Variants of a minibinder against a phage gp6-like head-tail connector protein

Target, the phage gp6-like head-tail connector protein: MDLAELKVRLGIPADDTSQDAKLQIDLADAISFVKEECNNSFVGPDGVESLPGPVKKGIALMIEIDRDSPKGVQSESIGGMSKTYTADDVRYKPALDFFRPYKKIRFKPLR

Starting minibinder, 64 residues: QDLEDVREILDYIRYFLALDGEDISSLSKKELRMYFNVILSYYRRGEGPSAYEFKAAVRAYAAQ

Predicted starting complex, target first:
Amino acid sequence: MDLAELKVRLGIPADDTSQDAKLQIDLADAISFVKEECNNSFVGPDGVESLPGPVKKGIALMIEIDRDSPKGVQSESIGGMSKTYTADDVRYKPALDFFRPYKKIRFKPLR
Amino acid sequence: QDLEDVREILDYIRYFLALDGEDISSLSKKELRMYFNVILSYYRRGEGPSAYEFKAAVRAYAAQ
């Protein structure tokens, strides 16, 4: 997934370059987060990295959530919601749902 | 040791089914045996599949 594809998914015109530098950083960070969250490099048998379509949707959604509701500023105060949940887990839940089928399990060490 | 491995494999089957809101009791004997053999193959290689990889492997196993 590259910047051009991210902009399409976010509804940002290709010729609107005003946010490109920030979006490139956000995209790189989101890809790194997904690889860690899923314990998955997304490298196929051919040695080429290929993000599944649902993973790309989740990345775009996570970036969209950040753009609409900056982290740590409003997560507790919106709509009188409870403070008992982990803000990041709830905030990104729709995106994490896209990633979940691609999360590799870790077997218990035999030795 | 074999019993401990069997229990662990069954726990991973339960985990994968729970992701879809399903319970292991919903599987036929044939389906359970198929799922077990697929997970056992990964377990012996030390490779942890994703739910996506597990489902793909089950489909490939069923096509044999």
């Amino acid at each position: 997934m590259d910047l051009a594809e991210l902009k399409v998914r976010l509804g940002i015109p290709a010729d609107d370059t005003s946010q490109d530098a920030k979006l490139q950083i956000d995209l790189a960070d989101a890809i790194s987060f997904v690889k860690e969250e899923c314990n998955n490099s997304f490298v196929g048998p051919d040695g080429v990295e290929s993000l599944p379509g649902p993973v790309k949707k989740g990345i775009a959604l996570m970036i969209e959530i950040d753009r609409d509701s900056p982290k740590g500023v409003q997560s507790e105060s919106i709509g009188g919601m409870s403070k008992t949940y982990t803000a990041d887990d709830v905030r990104y839940k729709p995106a994490l749902d896209f990633f979940r089928p691609y999360k590799k399990i870790r077997f218990k060490p035999l030795r | 040791q074999d019993l401990e491995d069997v229990r662990e494999i069954l726990d991973y089957i339960r985990y994968f089914l729970a992701l879809d809101g399903e319970d292991i009791s919903s599987l036929s004997k044939k389906e359970l045996r198929m799922y077990f053999n697929v997970i056992l193959s990964y377990y012996r290689r030390g490779e942890g599949p994703s739910a996506y990889e597990f489902k793909a492997a089950v489909r490939a196993y069923a096509a044999q």

The site is the target's C-terminal stretch, where helical Arg100, Pro101 and Tyr102 lead into a loop running from Lys103 to Arg111. This loop mixes positively charged side chains with hydrophobic Ile105, Phe107 and Leu110. All structures and binding effects here come from computed models of the complex, and none is measured.

Each trial makes swaps in the binder and is compared with the best design so far, initially the starting sequence. Swaps carry forward only where stated.

Trial 1. What does p.Gly48Ser/p.Ser50Asn/p.Tyr52Val do, in helix 3 and the loop before it?

Result: The predicted effect is negative. Beforehand, Ser50 hydrogen-bonds to the backbone of target Pro101, Ser50 and Tyr52 rest against target Tyr102, and Gly48 only grazes the site. The variant cannot be placed reliably, so its contacts are unknown.

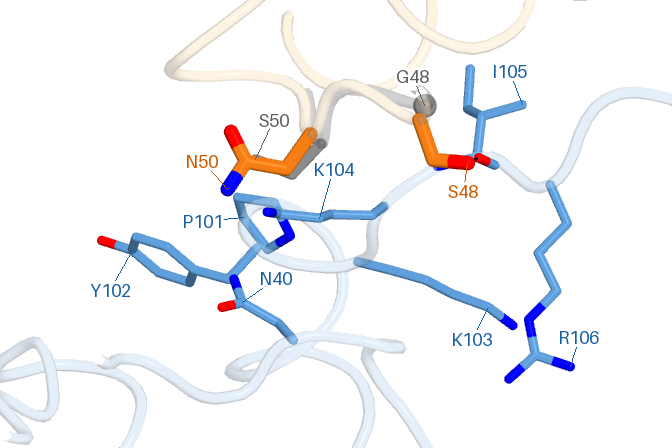
The p.Ser50Asn and p.Gly48Ser swaps near target Pro101 to Arg106, with old side chains gray, new ones orange and target residues blue. Here and below, any dashes link polar atoms that lie close in one sampled model; the text counts only contacts that most of the models share.

Trial 2. How does p.Asp5Lys/p.Leu19Pro/p.Glu53Asn fare, in helices 1 and 3?

Result: A predicted loss, with no dependable model of the complex. Originally Leu19 lies against target Arg100, and Glu53 forms a salt bridge with target Lys104. Proline may distort helix 1, while removing acids and adding lysine probably suits this positively charged site poorly.

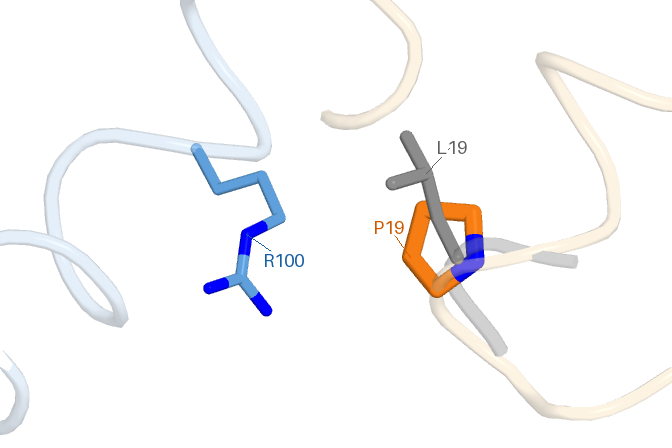
The p.Leu19Pro swap beside target Arg100, with the variant overlaid on the earlier design's pose.

Trial 3. What follows from p.Glu8Tyr/p.Tyr15Phe/p.Ser50Gln, in helix 1 and the loop?

Result: The predicted effect is negative. In the starting design, Glu8 hydrogen-bonds to the backbone of target Lys108, and Tyr15 covers target Ile105. Losing the acid or lengthening Ser50 could matter, but the variant's placement is too uncertain to tell.

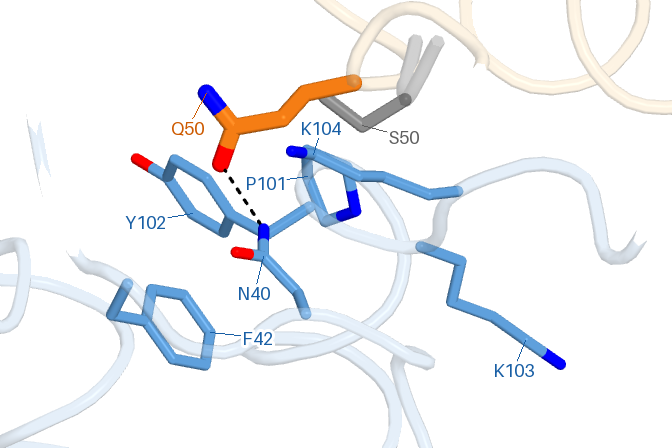
The p.Ser50Gln swap with target Asn40, Phe42 and Pro101 to Lys104.

Trial 4. What happens with p.Gly48Trp/p.Ala51Trp, in the loop and helix 3?

Result: The pair brings a predicted loss. Gly48 lies at the edge of target Lys104, Ile105 and Phe107, and Ala51 makes a backbone hydrogen bond with target Pro101. Tryptophan may be too bulky at either position, though no trustworthy structure confirms this.

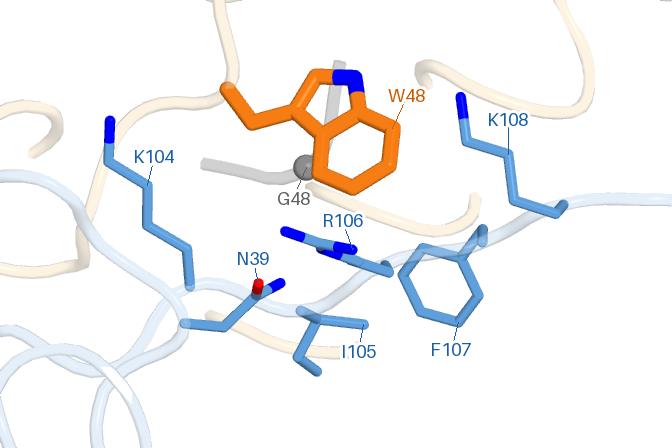
The p.Gly48Trp swap with target Asn39 and Lys104 to Lys108.

Trial 5. What does p.Glu8Asp/p.Tyr52Val do, in helices 1 and 3?

Result: A predicted gain, and both swaps carry forward. Where Glu8 bonds to the backbone of target Lys108, the shorter Asp8 forms a salt bridge with that lysine. Val52 keeps the backbone bond to target Pro101 and the contact with target Tyr102, and now also nestles against the proline. Elsewhere, binder Tyr12 moves its hydrogen bond from the backbone of target Arg106 to that of Lys108, and binder Ser50 loses its bond to target Pro101. Better charge pairing or a closer fit may explain the gain, but neither swap is tested alone.

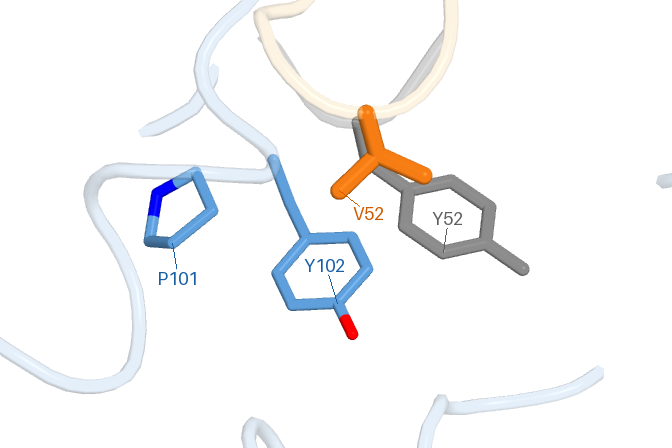
The p.Tyr52Val swap beside target Pro101 and Tyr102.

Trial 6. How does p.Leu19Val/p.Tyr43Phe/p.Pro49Asn fare, across helices 1 and 2 and the loop?

Result: The predicted effect is strongly negative. Before the swaps, Leu19 meets target Arg100, Tyr43 meets target Phe107 and Leu110, and Pro49 sits against target Ile105 and Phe107, sharing a backbone hydrogen bond with the isoleucine. Replacing rigid proline may loosen the loop, although the new contacts are unresolved.

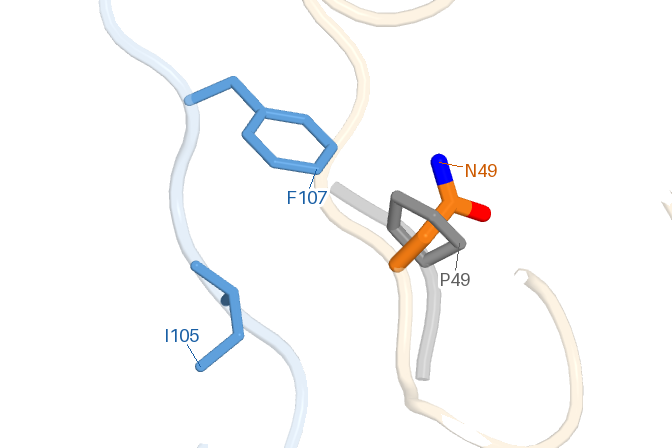
The p.Pro49Asn swap beside target Ile105 and Phe107.

Trial 7. What comes of p.Asp8Asn/p.Val52Lys, in helices 1 and 3?

Result: A large predicted loss, leaving the binder's position uncertain. Neutral asparagine cannot reproduce the salt bridge from Asp8 to target Lys108. Lysine puts a positive charge where Val52 offers a hydrophobic surface to target Pro101 and Tyr102. Either could be responsible.

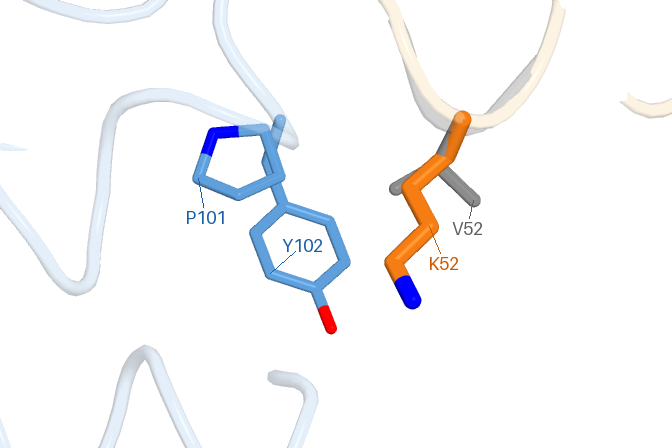
The p.Val52Lys swap beside target Pro101 and Tyr102.

Trial 8. What is the effect of p.Tyr12Gln/p.Glu53Gln, in the same helices?

Result: The predicted effect is strongly negative. Glutamine lacks both the ring that Tyr12 lays against target Ile105 and Phe107 and the charge that Glu53 pairs with target Lys104. Both absences plausibly matter, but the variant has no reliable placement to inspect.

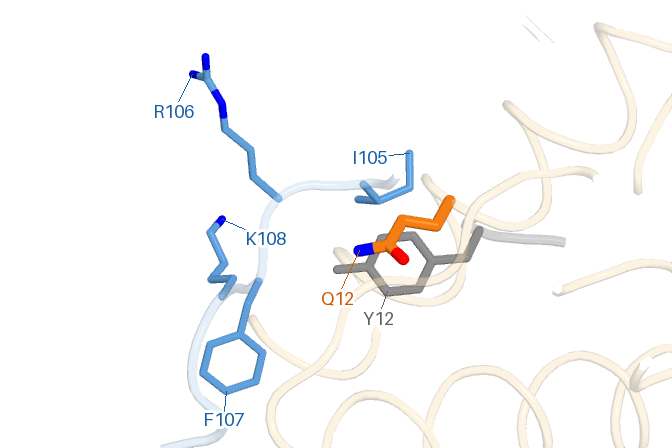
The p.Tyr12Gln swap with target Ile105 to Lys108.

Trial 9. What happens with p.Tyr15Phe/p.Leu19Arg/p.Tyr42Phe, in helices 1 and 2?

Result: This set gives a predicted loss. Phe15 and Phe42 retain the tyrosines' contacts with target Ile105 and Phe107, respectively. Arg19, like leucine, lies against target Arg100, and it adds a hydrogen bond to that residue's backbone. It also brings positive charges together, and their repulsion may outweigh the new bond.

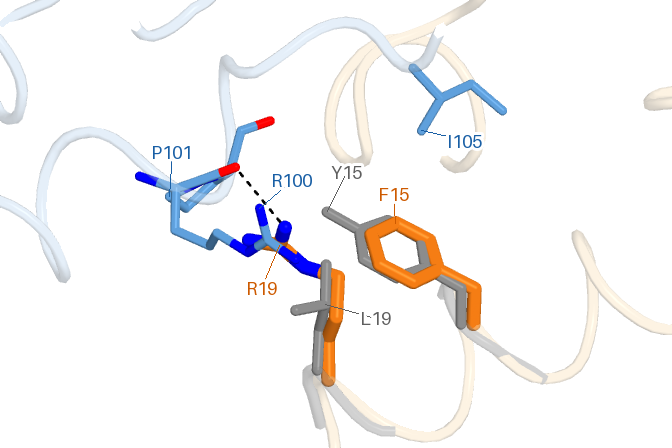
The p.Leu19Arg and p.Tyr15Phe swaps with target Arg100, Pro101 and Ile105.

Trial 10. What does p.Glu47Met/p.Ser50Met do within the loop?

Result: The predicted loss is large. Glu47 only skims target Phe107, whereas Ser50 fits against target Tyr102 and Lys104. Methionine may crowd the serine's space, or the lost negative charge may matter, but the modelled complex is too doubtful to decide.

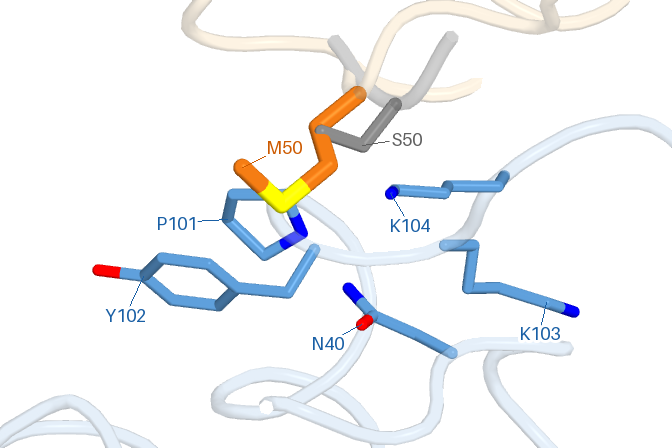
The p.Ser50Met swap with target Asn40 and Pro101 to Lys104.

Trial 11. How does p.Tyr15Phe/p.Phe16Ser/p.Ile39Leu fare, in helices 1 and 2?

Result: The predicted effect is strongly negative, and no clear binding arrangement emerges. Beforehand, Tyr15 and Phe16 cover target Ile105, while Ile39 touches target Phe107. Small, polar serine removes the most hydrophobic surface, making it a likely but unproven cause.

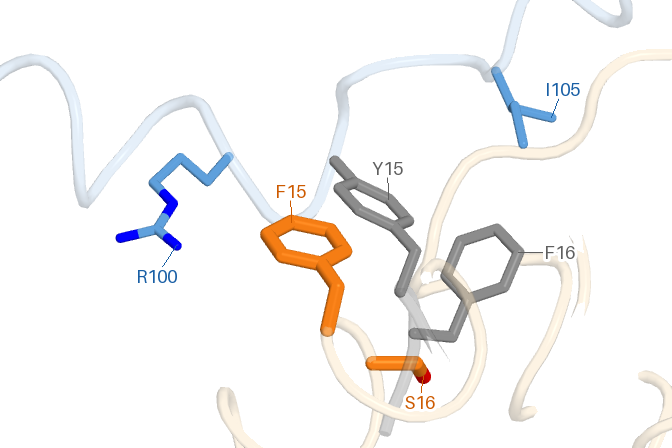
The p.Tyr15Phe and p.Phe16Ser swaps with target Arg100 and Ile105.

Trial 12. What follows from p.Asp8Trp/p.Gly48Met/p.Ala51Leu, in helix 1, the loop and helix 3?

Result: A large predicted loss. Tryptophan removes the acid that pairs with target Lys108, methionine adds bulk near target Ile105, and leucine enlarges the side chain beside target Pro101. Without a credible structure, these contributions cannot be separated.

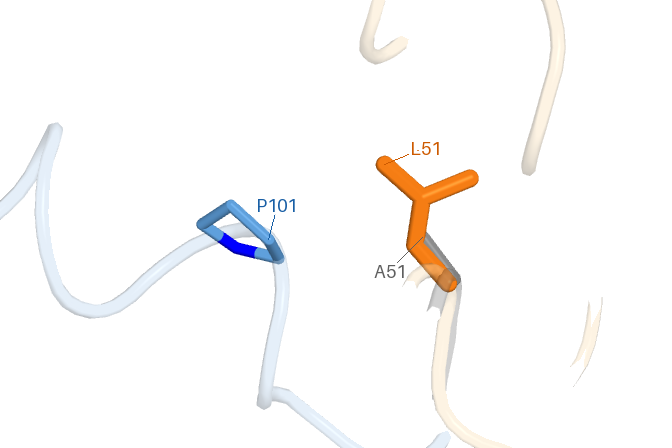
The p.Ala51Leu swap beside target Pro101.

Trial 13. What comes of p.Phe16Asn/p.Tyr43Met, in helices 1 and 2?

Result: The predicted effect is strongly negative. In the best design so far, Phe16 contacts target Ile105, and Tyr43 contacts target Phe107 and Leu110. The new contacts are unknown, but methionine is hydrophobic and asparagine is not, so suspicion falls more on position 16.

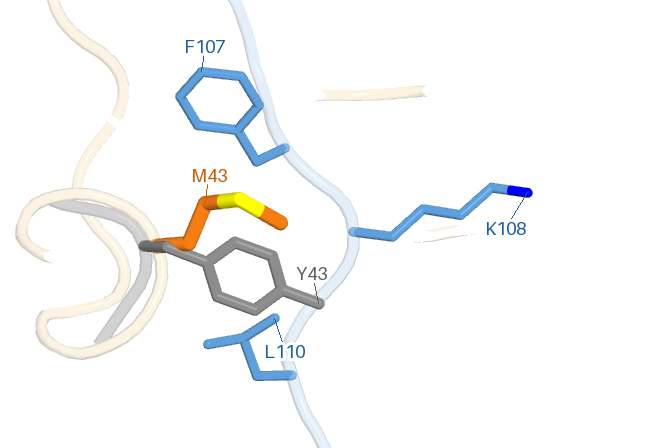
The p.Tyr43Met swap with target Phe107, Lys108 and Leu110.

Trial 14. What is the effect of p.Ile39Lys/p.Ala51Leu, in helices 2 and 3?

Result: Together they produce a large predicted loss and an unreliable complex. Before the swaps, Ile39 rests against target Phe107 and Ala51 against target Pro101. Burying a charge is costly, so lysine probably fits poorly into the hydrophobic group around the target's phenylalanine.

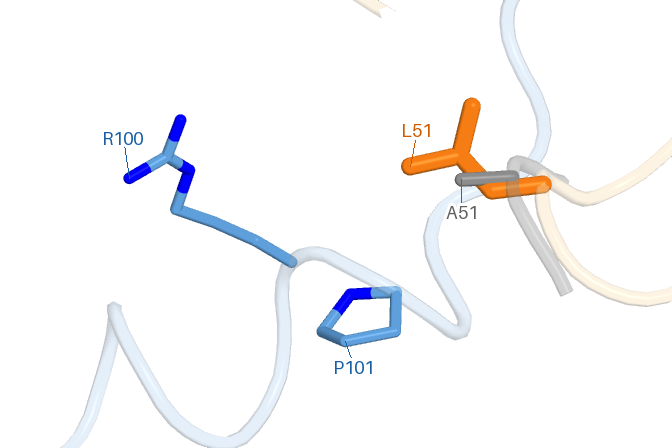
The p.Ala51Leu swap with target Arg100 and Pro101.

Trial 15. What happens with p.Asp8Leu/p.Phe16Glu/p.Glu47Lys, in helix 1 and the loop?

Result: The predicted effect is strongly negative. Leucine cannot keep the salt bridge to target Lys108, glutamate replaces a nonpolar neighbor of target Ile105, and lysine reverses a charge at the site's rim. Each could contribute, and the variant's placement remains unsettled.

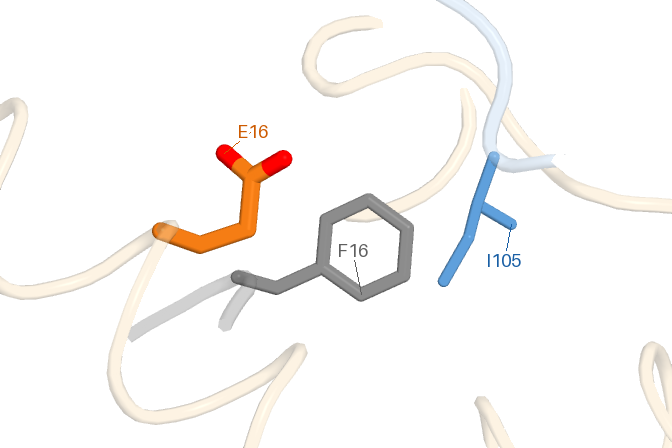
The p.Phe16Glu swap beside target Ile105.

Trial 16. How does p.Glu47Phe/p.Ser50Leu fare within the loop?

Result: A large predicted loss, with no dependable new contacts. As in trial 10, hydrophobic residues replace both the acid near target Phe107 and the small serine against target Tyr102 and Lys104. The loop may need that charge, that small size, or both.

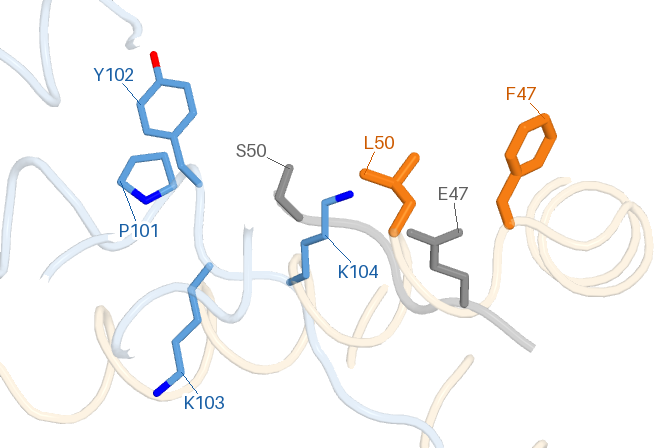
The p.Ser50Leu and p.Glu47Phe swaps near target Pro101 to Lys104, with the variant overlaid on the earlier design's pose.

Trial 17. What follows from p.Tyr42His/p.Tyr43Met/p.Ala51Leu, in helices 2 and 3?

Result: The predicted gain is large, and all three swaps carry forward. Each keeps its predecessor's partners: His42 meets target Phe107, Met43 meets target Phe107 and Leu110, and Leu51 retains the contact and backbone bond with target Pro101. The additions lie elsewhere, as binder Asp2 reaches target Arg111, and binder Asp5 touches target Leu110 and hydrogen-bonds to the backbone of Arg111.

Replacing the bulky tyrosines may let the target's tail settle closer, though no single swap can take the credit. Met43 and Leu51 also occur in trials 12 to 14, which suggests that those losses owe more to the accompanying swaps.

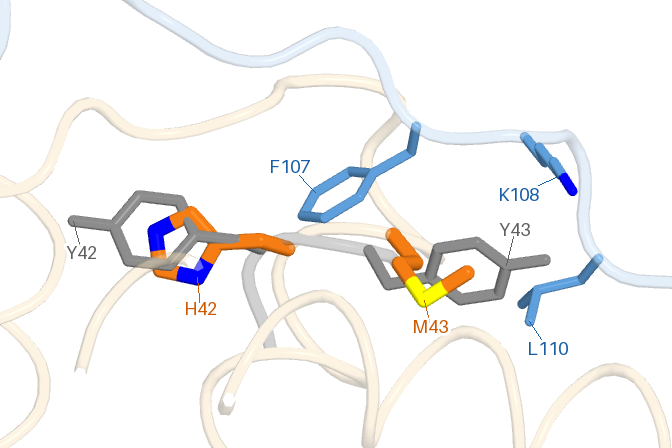
The p.Tyr43Met and p.Tyr42His swaps with target Phe107, Lys108 and Leu110.

Trial 18. What does p.Leu19Ile/p.Gly48Ser do, in helix 1 and the loop?

Result: The predicted effect is positive, and both swaps are kept. Ile19 preserves leucine's contact with target Arg100. Ser48 stays marginal, brushing target Lys104, Ile105 and now Arg106 instead of Phe107. These contacts do not explain the gain, though a new one between binder Phe16 and target Phe107 may contribute.

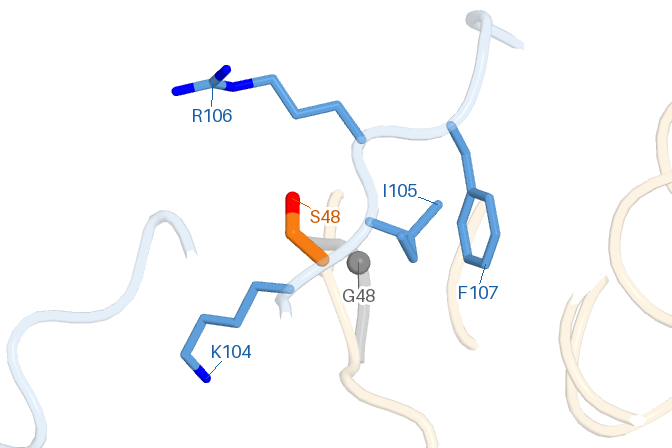
The p.Gly48Ser swap with target Lys104 to Phe107.

The best design overall carries p.Glu8Asp/p.Leu19Ile/p.Tyr42His/p.Tyr43Met/p.Gly48Ser/p.Ala51Leu/p.Tyr52Val. It shows a large predicted gain over the start, and its interface is modelled with confidence.

Final sequence: QDLEDVRDILDYIRYFLAIDGEDISSLSKKELRMYFNVILSHMRRGESPSLVEFKAAVRAYAAQ

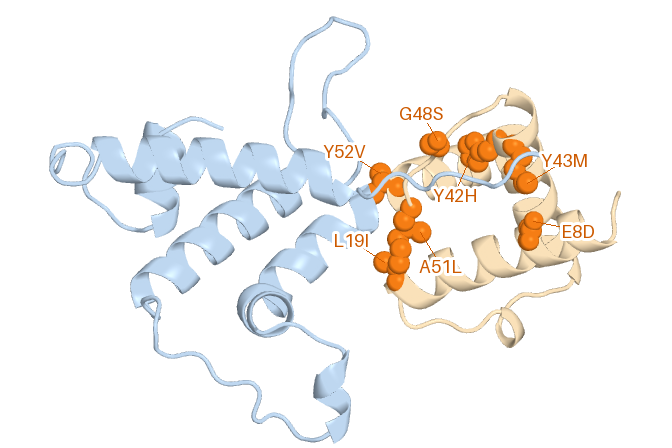
The whole final complex, with the target pale blue, the binder pale orange and side chains that differ from the start as orange spheres.

The predictions favor a binder that surrounds the target's Ile105, Phe107 and Leu110 with aromatic and nonpolar side chains. Binder Tyr15 and Phe16 cover the isoleucine; Tyr12, Phe16, Ile39, His42, Met43 and Pro49 gather around the phenylalanine; and Leu40 and Met43 meet the leucine. Backbone hydrogen bonds align the chains, joining binder Pro49 to target Ile105 and hydrophobic binder Leu51 and Val52 to target Pro101.

Around this core, the predictions favor acids: binder Glu53 pairs with target Lys104, binder Asp8 with target Lys108, and binder Glu4, Asp5 and Asp8 with target Arg111. Beside target Arg100, they favor isoleucine or leucine at binder position 19.

What to avoid is less certain, because every swap comes in a combination. In the binder, the predictions disfavor removing the acids at 8, 47 or 53, adding positive charge at 19, 39 or 52, and replacing Tyr12, Phe16 or Pro49 with polar, nonaromatic residues. They also argue against anything larger than serine at loop positions 48 and 50.